# Mutating a minibinder against bacterial carbonic anhydrase

Target, bacterial carbonic anhydrase: MSHICDAIVVCCIDFRFQKFIRDWTDKNLAGKTFDLVGYAGSTKDLDTILKQIDISVRLHRITRVVLIHHEECGAYGSESTPDRHRNDLFKAKSSILSLNPHLTVDLYYLTLSGEFISVSNP

Starting binder: MKKITREELLRIIKEYKEKGYKISPLYAKETGKLFVWAYDNNGRKVLRSAIVNDKEAILFPVR

Predicted complex (target, then binder):
Amino acid sequence: MSHICDAIVVCCIDFRFQKFIRDWTDKNLAGKTFDLVGYAGSTKDLDTILKQIDISVRLHRITRVVLIHHEECGAYGSESTPDRHRNDLFKAKSSILSLNPHLTVDLYYLTLSGEFISVSNP
Amino acid sequence: MKKITREELLRIIKEYKEKGYKISPLYAKETGKLFVWAYDNNGRKVLRSAIVNDKEAILFPVR
């Protein structure tokens, strides 16, 4: 093993949210290392995101995945509703766990005011 | 953003629900806030809010 880190954080590229995300990781991942993926729509392009997570699992031996979707995501257009983001996050979590059942997968909906809302099943 | 009472927000939500609007709540368990969004019959967001505690709520700008 050449490289080990604790987690991967997946979020959207949206510039409005990067400071909120940085502040969140500074607090909640303090003293830990993590890979970072910024991709338009976050897990909306699930195949692409799963490839990135696989790299971190195989090469960096991560144990935790943090998935962040945000309010009014441009990649979603008019479909950027809380319900659509919740459903996509659950779909992503299911896919991740089916491939790597040992991972912890945390899901967040990040509001325009910077609140990280932990997402749980209906 | 505008501070209002919990009761006032609940009345607004009830009015929107009676109009047939879609109400989308998300509970933020780390802070205890209940975020509530509402969308009119054309899918446009008409409410962006949070219930903060047993007395207080917030109305955010819709965008």

Every structure and outcome here is a computed prediction, not a laboratory measurement.

## Glu30 to Phe, Arg63 to Glu

Do the binder mutations Glu30 to Phe and Arg63 to Glu enhance binding? No, predicted binding falls sharply, and the starting design remains the current lead. These loop residues only grazed target Phe116 and Leu112, respectively, so their contacts do not explain why the variant has no reliable placement.

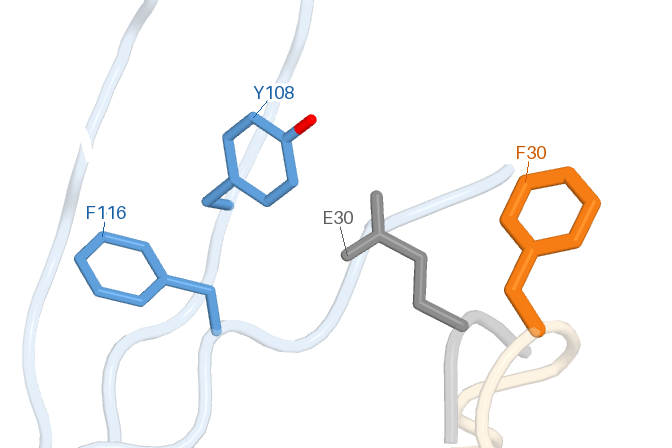
Glu30 to Phe overlaid on the earlier pose, with the old side chain gray, the new one orange, and target Tyr108 and Phe116 blue. Here and below, any dashes link polar atoms that lie close in one sampled model; the text counts only contacts that most of the models share.

## Leu26 to Trp, Phe35 to Lys

Do Leu26 to Trp and Phe35 to Lys weaken or strengthen binding? They are predicted to weaken it greatly. Leu26, on strand 2, rested against target Pro82, Tyr109 and Ile117; Phe35, on strand 3, covered target Thr111, Glu115 and Ile117. Docking becomes uncertain, perhaps because bulk and charge disrupt a largely nonpolar fit.

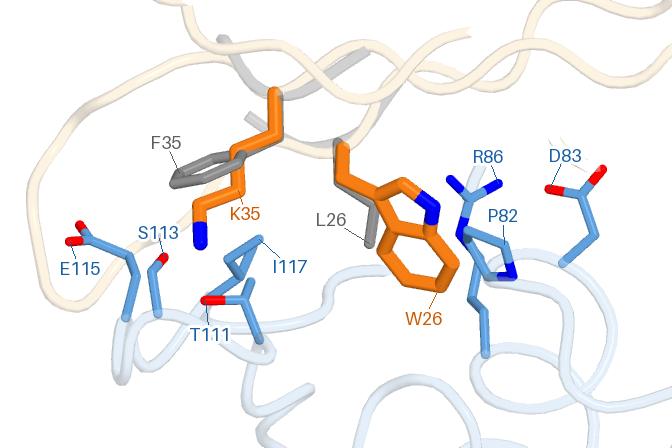
Leu26 to Trp and Phe35 to Lys overlaid on the earlier pose, near target Pro82 and Ile117.

## Ser24 to Glu, Pro25 to Ala, Tyr27 to Phe

Do these mutations on strand 2 make a stronger binder? Yes, predicted binding is stronger, and this becomes the current lead. Glu24 keeps serine's contact with target Pro82 and hydrogen-bonds to the backbone of neighboring Asp83, despite their like charges. Positions 25 and 27 still only skim the target. The new bond may help, as may removing proline from a strand.

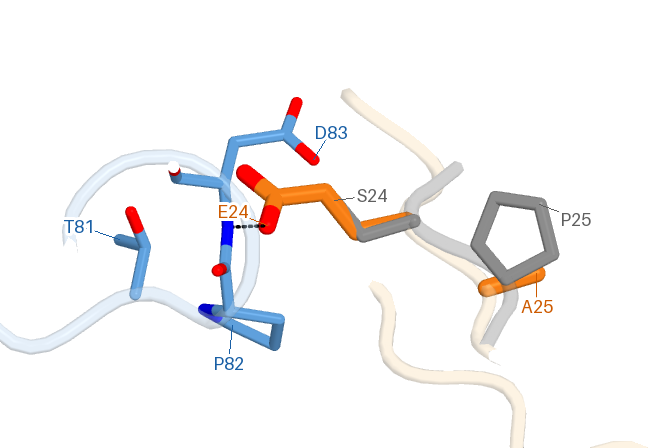
Ser24 to Glu and Pro25 to Ala beside target Thr81, Pro82 and Asp83.

## Leu26 to Ala, Phe35 to Ala

Are Leu26 to Ala and Phe35 to Ala worth pursuing? No, modelled binding is far worse. Both original side chains pressed against target Ile117 and its surroundings. Alanines probably leave that surface uncovered, and no convincing complex emerges.

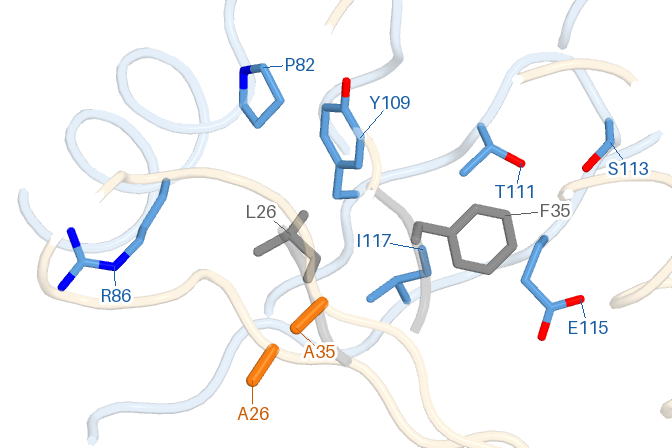
Leu26 to Ala and Phe35 to Ala near target Tyr109, Thr111 and Ile117.

## Glu24 to Leu, Arg48 to His

Would ordering Glu24 to Leu with Arg48 to His pay off? Probably not; expected binding drops steeply, and the pose is unresolved. Arg48, on strand 4, formed a salt bridge with target Glu71 and leaned on target Leu112. Histidine is shorter and mostly neutral, while leucine's side chain cannot hydrogen-bond to target Asp83.

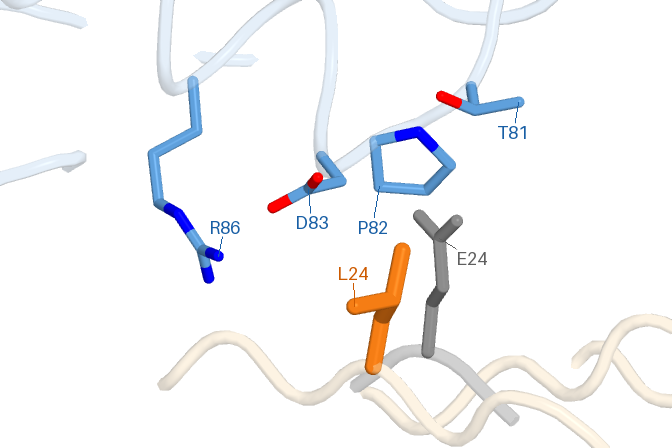
Glu24 to Leu beside target Pro82 and Asp83.

## Glu24 to Phe, Arg48 to Lys

Do Glu24 to Phe and Arg48 to Lys tighten binding? No, it is predicted to be much looser, with no dependable pose. Phenylalanine cannot replace the hydrogen bond to target Asp83. Lysine keeps the charge that suits target Glu71 but lacks arginine's reach.

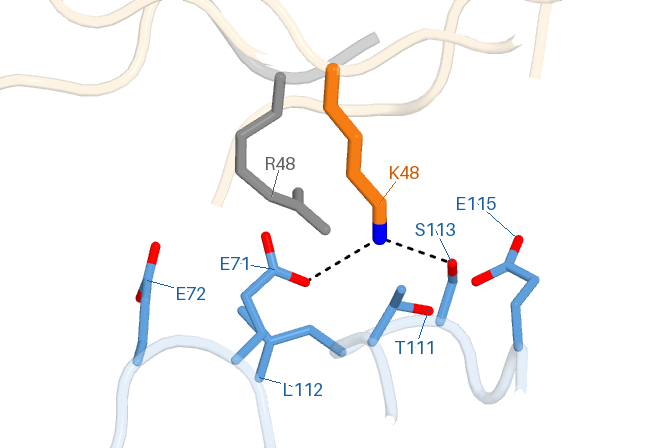
Arg48 to Lys near target Glu71 and Leu112.

## Arg48 to Leu, Arg63 to Asp

Do Arg48 to Leu and Arg63 to Asp enhance binding? No, they greatly reduce computed binding and leave the placement uncertain. Leucine cannot pair with target Glu71, and position 63, which brushed target Glu72, turns negative. Both mutations plausibly suit this acidic loop poorly.

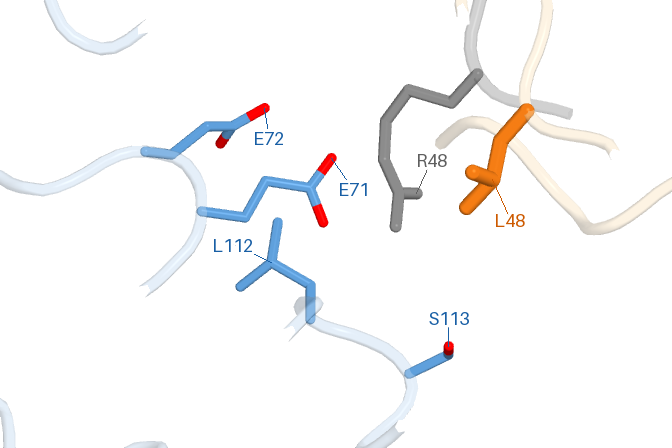
Arg48 to Leu near target Glu71, Glu72 and Leu112.

## Ala25 to Val, Phe35 to Trp, Arg48 to Lys

Does this combination weaken or strengthen binding? It weakens predicted binding severely, leaving no trustworthy complex. Ala25 hardly reached target Arg86, so likelier causes are tryptophan crowding target Ile117 or lysine pairing less well with target Glu71.

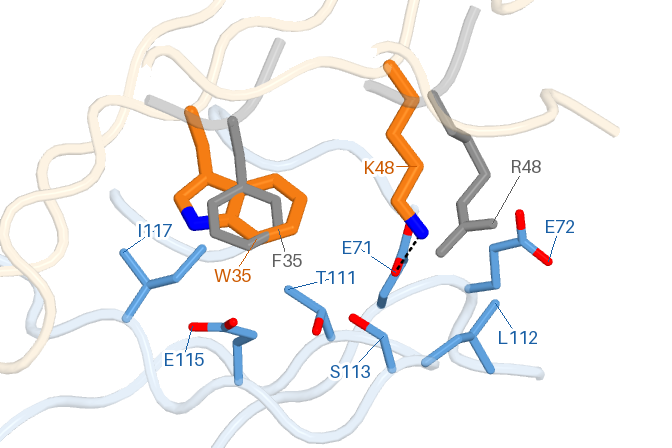
Phe35 to Trp and Arg48 to Lys near target Glu71, Glu115 and Ile117.

## Glu24 to Gln, Ala28 to Ser

Do Glu24 to Gln and Ala28 to Ser make a stronger binder? Yes, it is modelled as stronger and becomes the current lead. Glutamine keeps the bond to the backbone of target Asp83 without the negative charge, probably easing repulsion. Ser28, on strand 2, retains alanine's contact with target Ile117 but not Glu115.

Elsewhere, binder Glu30 and Arg48 gain hydrogen bonds to target Ser118 and Ser113, respectively. Binder Lys33 loses its salt bridge to target Glu115, and binder Phe35 its packing against target Thr111.

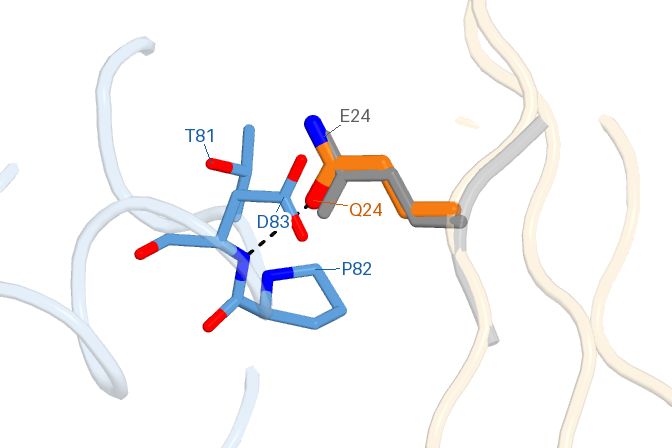
Glu24 to Gln beside target Thr81, Pro82 and Asp83.

## Phe35 to Glu, Lys45 to Tyr

Are Phe35 to Glu and Lys45 to Tyr worth pursuing? No, predicted binding is much poorer, with no settled pose. Glutamate puts negative charge where a ring met target Glu115 and Ile117. Tyrosine cannot form the salt bridges that loop residue Lys45 made with target Glu71 and Glu72.

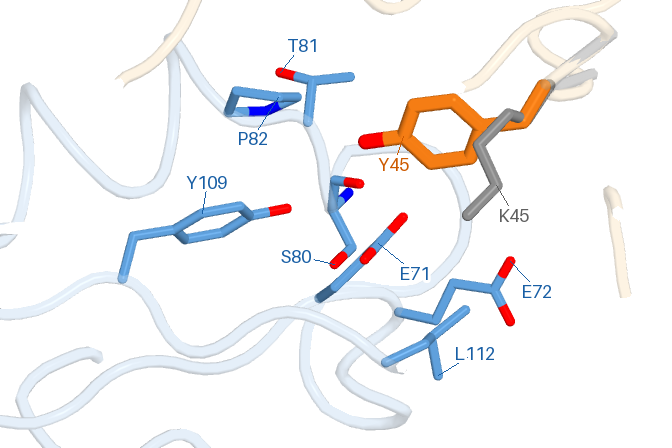
Lys45 to Tyr overlaid on the earlier pose, near target Glu71 and Glu72.

## Tyr39 to Lys, Arg48 to Lys

Would Tyr39 to Lys with Arg48 to Lys be a sensible order? Probably not; computed binding is far worse, and docking is unreliable. Strand 3 loses the ring that lay against target Thr81 and Pro82. Lys48 again accompanies a loss, suggesting that charge alone is insufficient opposite target Glu71, though no step isolates it.

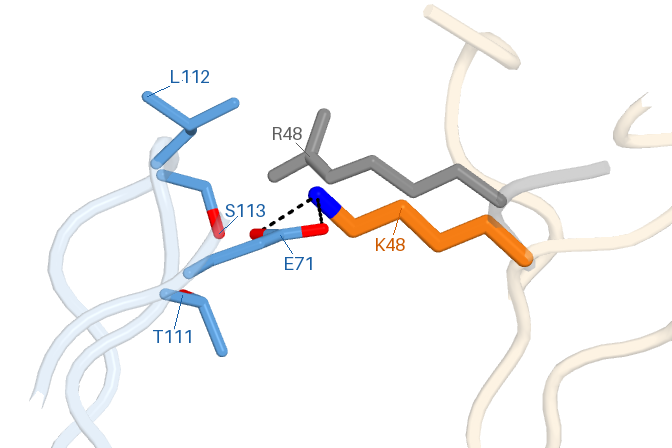
Arg48 to Lys near target Glu71, Leu112 and Ser113.

## Thr31 to Arg, Arg63 to His

Do the loop mutations Thr31 to Arg and Arg63 to His tighten binding? No, modelled binding is much looser. Arg31 replaces a hydrogen bond to target Glu115 with a salt bridge, and binder Lys33 regains its own. However, His63 trades a salt bridge with target Glu72 for contact with target Leu112, and binder Glu30 releases target Ser118. These losses may outweigh the gains.

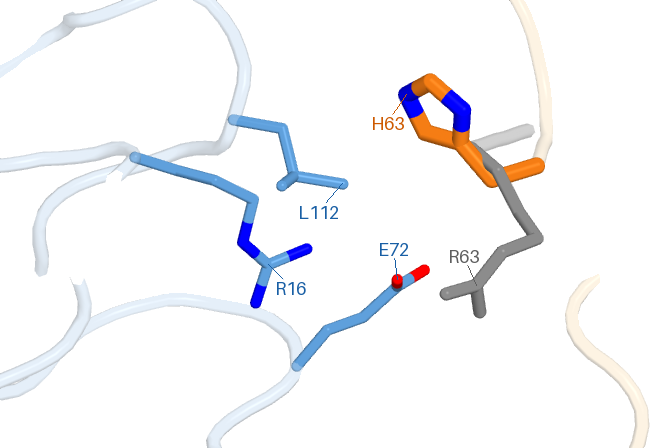
Arg63 to His near target Arg16, Glu72 and Leu112.

## Lys22 to His, Arg48 to Pro

Do Lys22 to His and Arg48 to Pro enhance binding? No, expected binding falls heavily. Position 22, on strand 2, has no lasting target contact either way. Pro48 abandons target Glu71, Leu112 and Ser113 and may distort its strand. A new hydrogen bond from binder Ser49 to target Glu71 apparently cannot compensate.

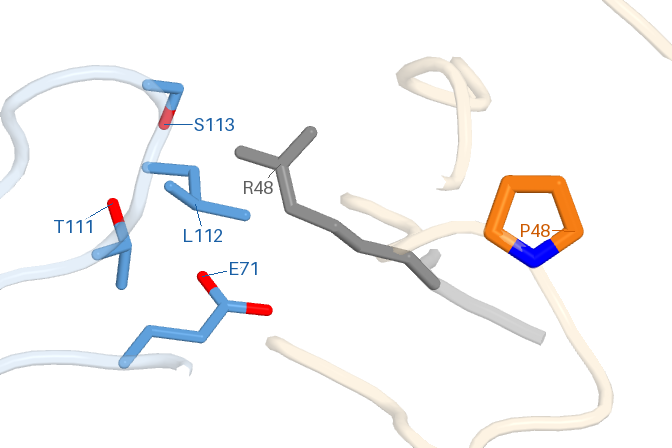
Arg48 to Pro near target Glu71, Leu112 and Ser113.

## Thr31 to Asn, Lys45 to Tyr

Do Thr31 to Asn and Lys45 to Tyr weaken or strengthen binding? They weaken predicted binding drastically, leaving the pose in doubt. Asparagine may miss threonine's hydrogen bond to target Glu115, and bulky tyrosine may fit poorly where lysine met target Glu71 and Glu72.

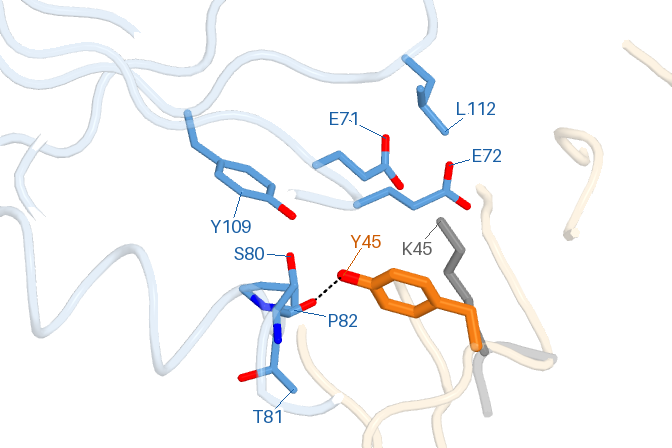
Lys45 to Tyr near target Glu71 and Glu72.

## Gln24 to Leu, Lys29 to Asn

Do Gln24 to Leu and Lys29 to Asn make a stronger binder? No, it is computed to be far weaker. Leu24 still touches target Pro82 and Asp83 but loses the backbone hydrogen bond. That seems the likelier cause, since loop position 29 gives up only a glancing contact with target Ser118.

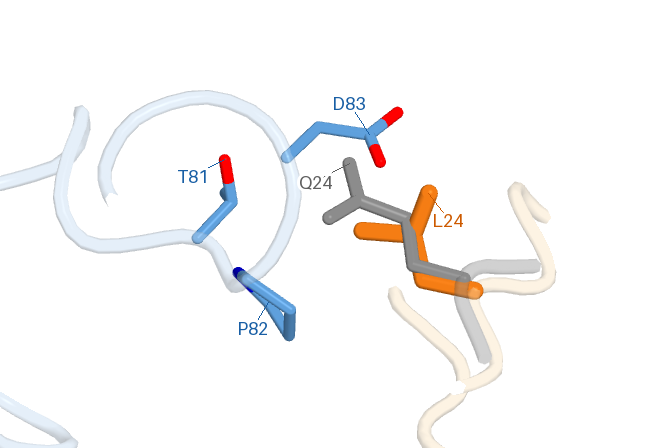
Gln24 to Leu beside target Pro82 and Asp83.

## Tyr21 to Trp, Lys45 to Ser

Are Tyr21 to Trp and Lys45 to Ser worth pursuing? Yes, predicted binding improves, making this the current lead. Loop position 21 makes no stable target contact before or after, and Ser45 gives up the salt bridges to target Glu71 and Glu72. Binder Lys33 and Phe35 recover target Glu115 and Thr111, respectively, while binder Arg48 releases target Ser113. These shifts do not clearly explain the gain.

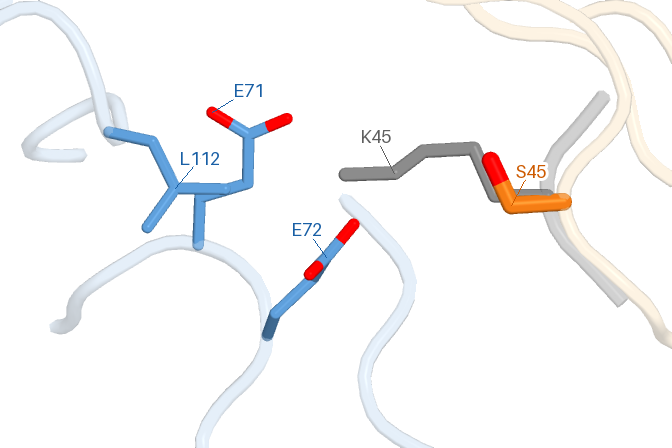
Lys45 to Ser near target Glu71, Glu72 and Leu112.

## Gln24 to Glu, Ser45 to Lys

Would ordering Gln24 to Glu with Ser45 to Lys pay off? Probably not; modelled binding is far worse. Lys45 restores its salt bridges and Glu24 adds a hydrogen bond to target Thr81, but negative charge returns beside target Asp83, and binder Phe35 leaves target Thr111. Repulsion or lost packing may cost more than the added bonds provide.

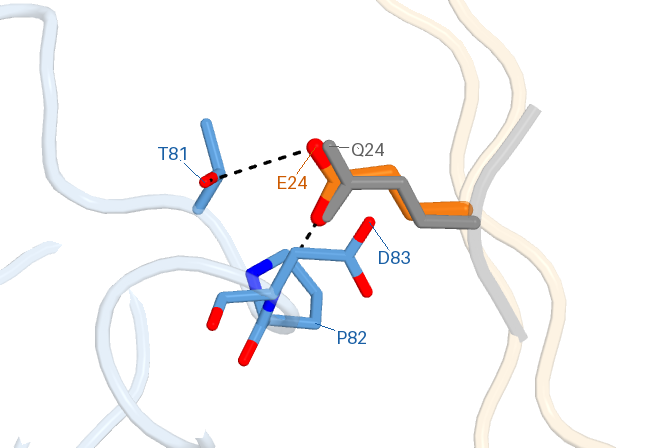
Gln24 to Glu beside target Thr81, Pro82 and Asp83.

## Gln24 to Arg, Phe35 to Ile, Tyr39 to Ala

Does this variant bind more tightly than the current lead? No, it is predicted to bind far less tightly, with no credible placement. Arginine could complement target Asp83 in charge but may miss its backbone, and the rings that covered target Ile117 and Pro82 are gone.

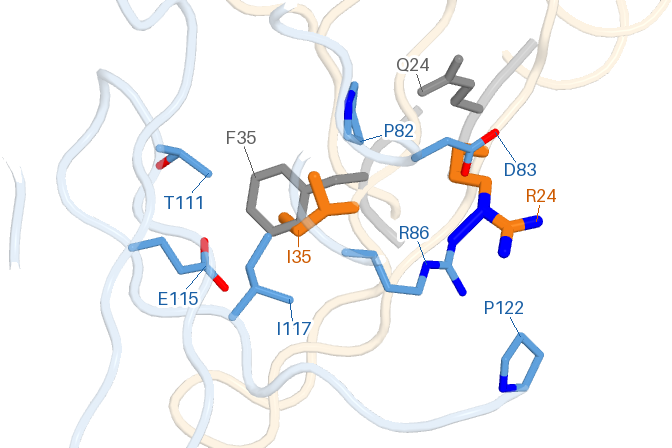
Gln24 to Arg and Phe35 to Ile near target Asp83 and Ile117.

## Gln24 to Leu, Trp37 to Phe, Arg48 to Ala

Does this combination enhance binding? No, computed binding drops sharply, and no clear pose emerges. Trp37, on strand 3, hydrogen-bonded to target Glu71 and nestled against target Pro82 and Tyr109. Phenylalanine lacks its ring NH, Ala48 cannot pair with that glutamate, and Leu24 cannot replace the bond to target Asp83.

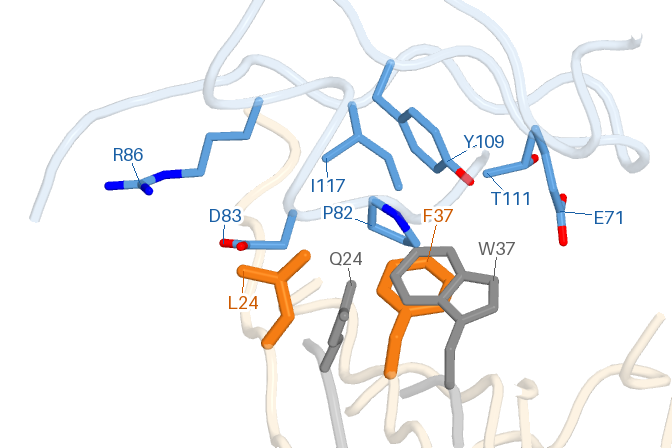
Trp37 to Phe and Gln24 to Leu near target Glu71, Pro82 and Asp83.

## What this target wants from a binder

The best design comes from the Tyr21 to Trp and Lys45 to Ser step and also carries Ser24 to Gln, Pro25 to Ala, Tyr27 to Phe and Ala28 to Ser. It is predicted to bind far better than the start, with a confidently modelled interface.

Final binder: MKKITREELLRIIKEYKEKGWKIQALFSKETGKLFVWAYDNNGRSVLRSAIVNDKEAILFPVR

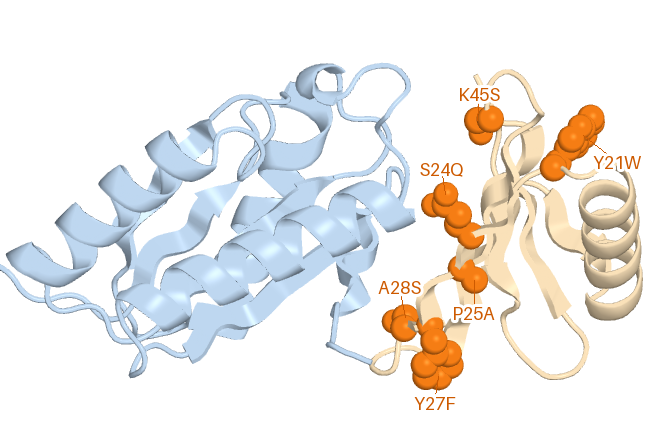
The final complex, with the target pale blue, the binder pale orange and side chains that differ from the start as orange spheres.

Because mutations came in groups, individual preferences are inferences. The predictions favor a leucine and aromatic core, with binder Leu26, Phe35, Trp37 and Tyr39 covering target Pro82, Tyr109, Thr111 and Ile117, and small Ser28 alongside. They favor a neutral hydrogen-bonding side chain, Gln24, against the backbone of target Asp83. Binder Arg48 and Trp37 engage target Glu71, while positive binder Lys33 and Arg63 pair with target Glu115 and Glu72. Serine suffices at position 45.

The predictions discourage resizing or charging the core, replacing Arg48 even with lysine, swapping Gln24 for an acidic or nonpolar residue, and assuming that another salt bridge must help.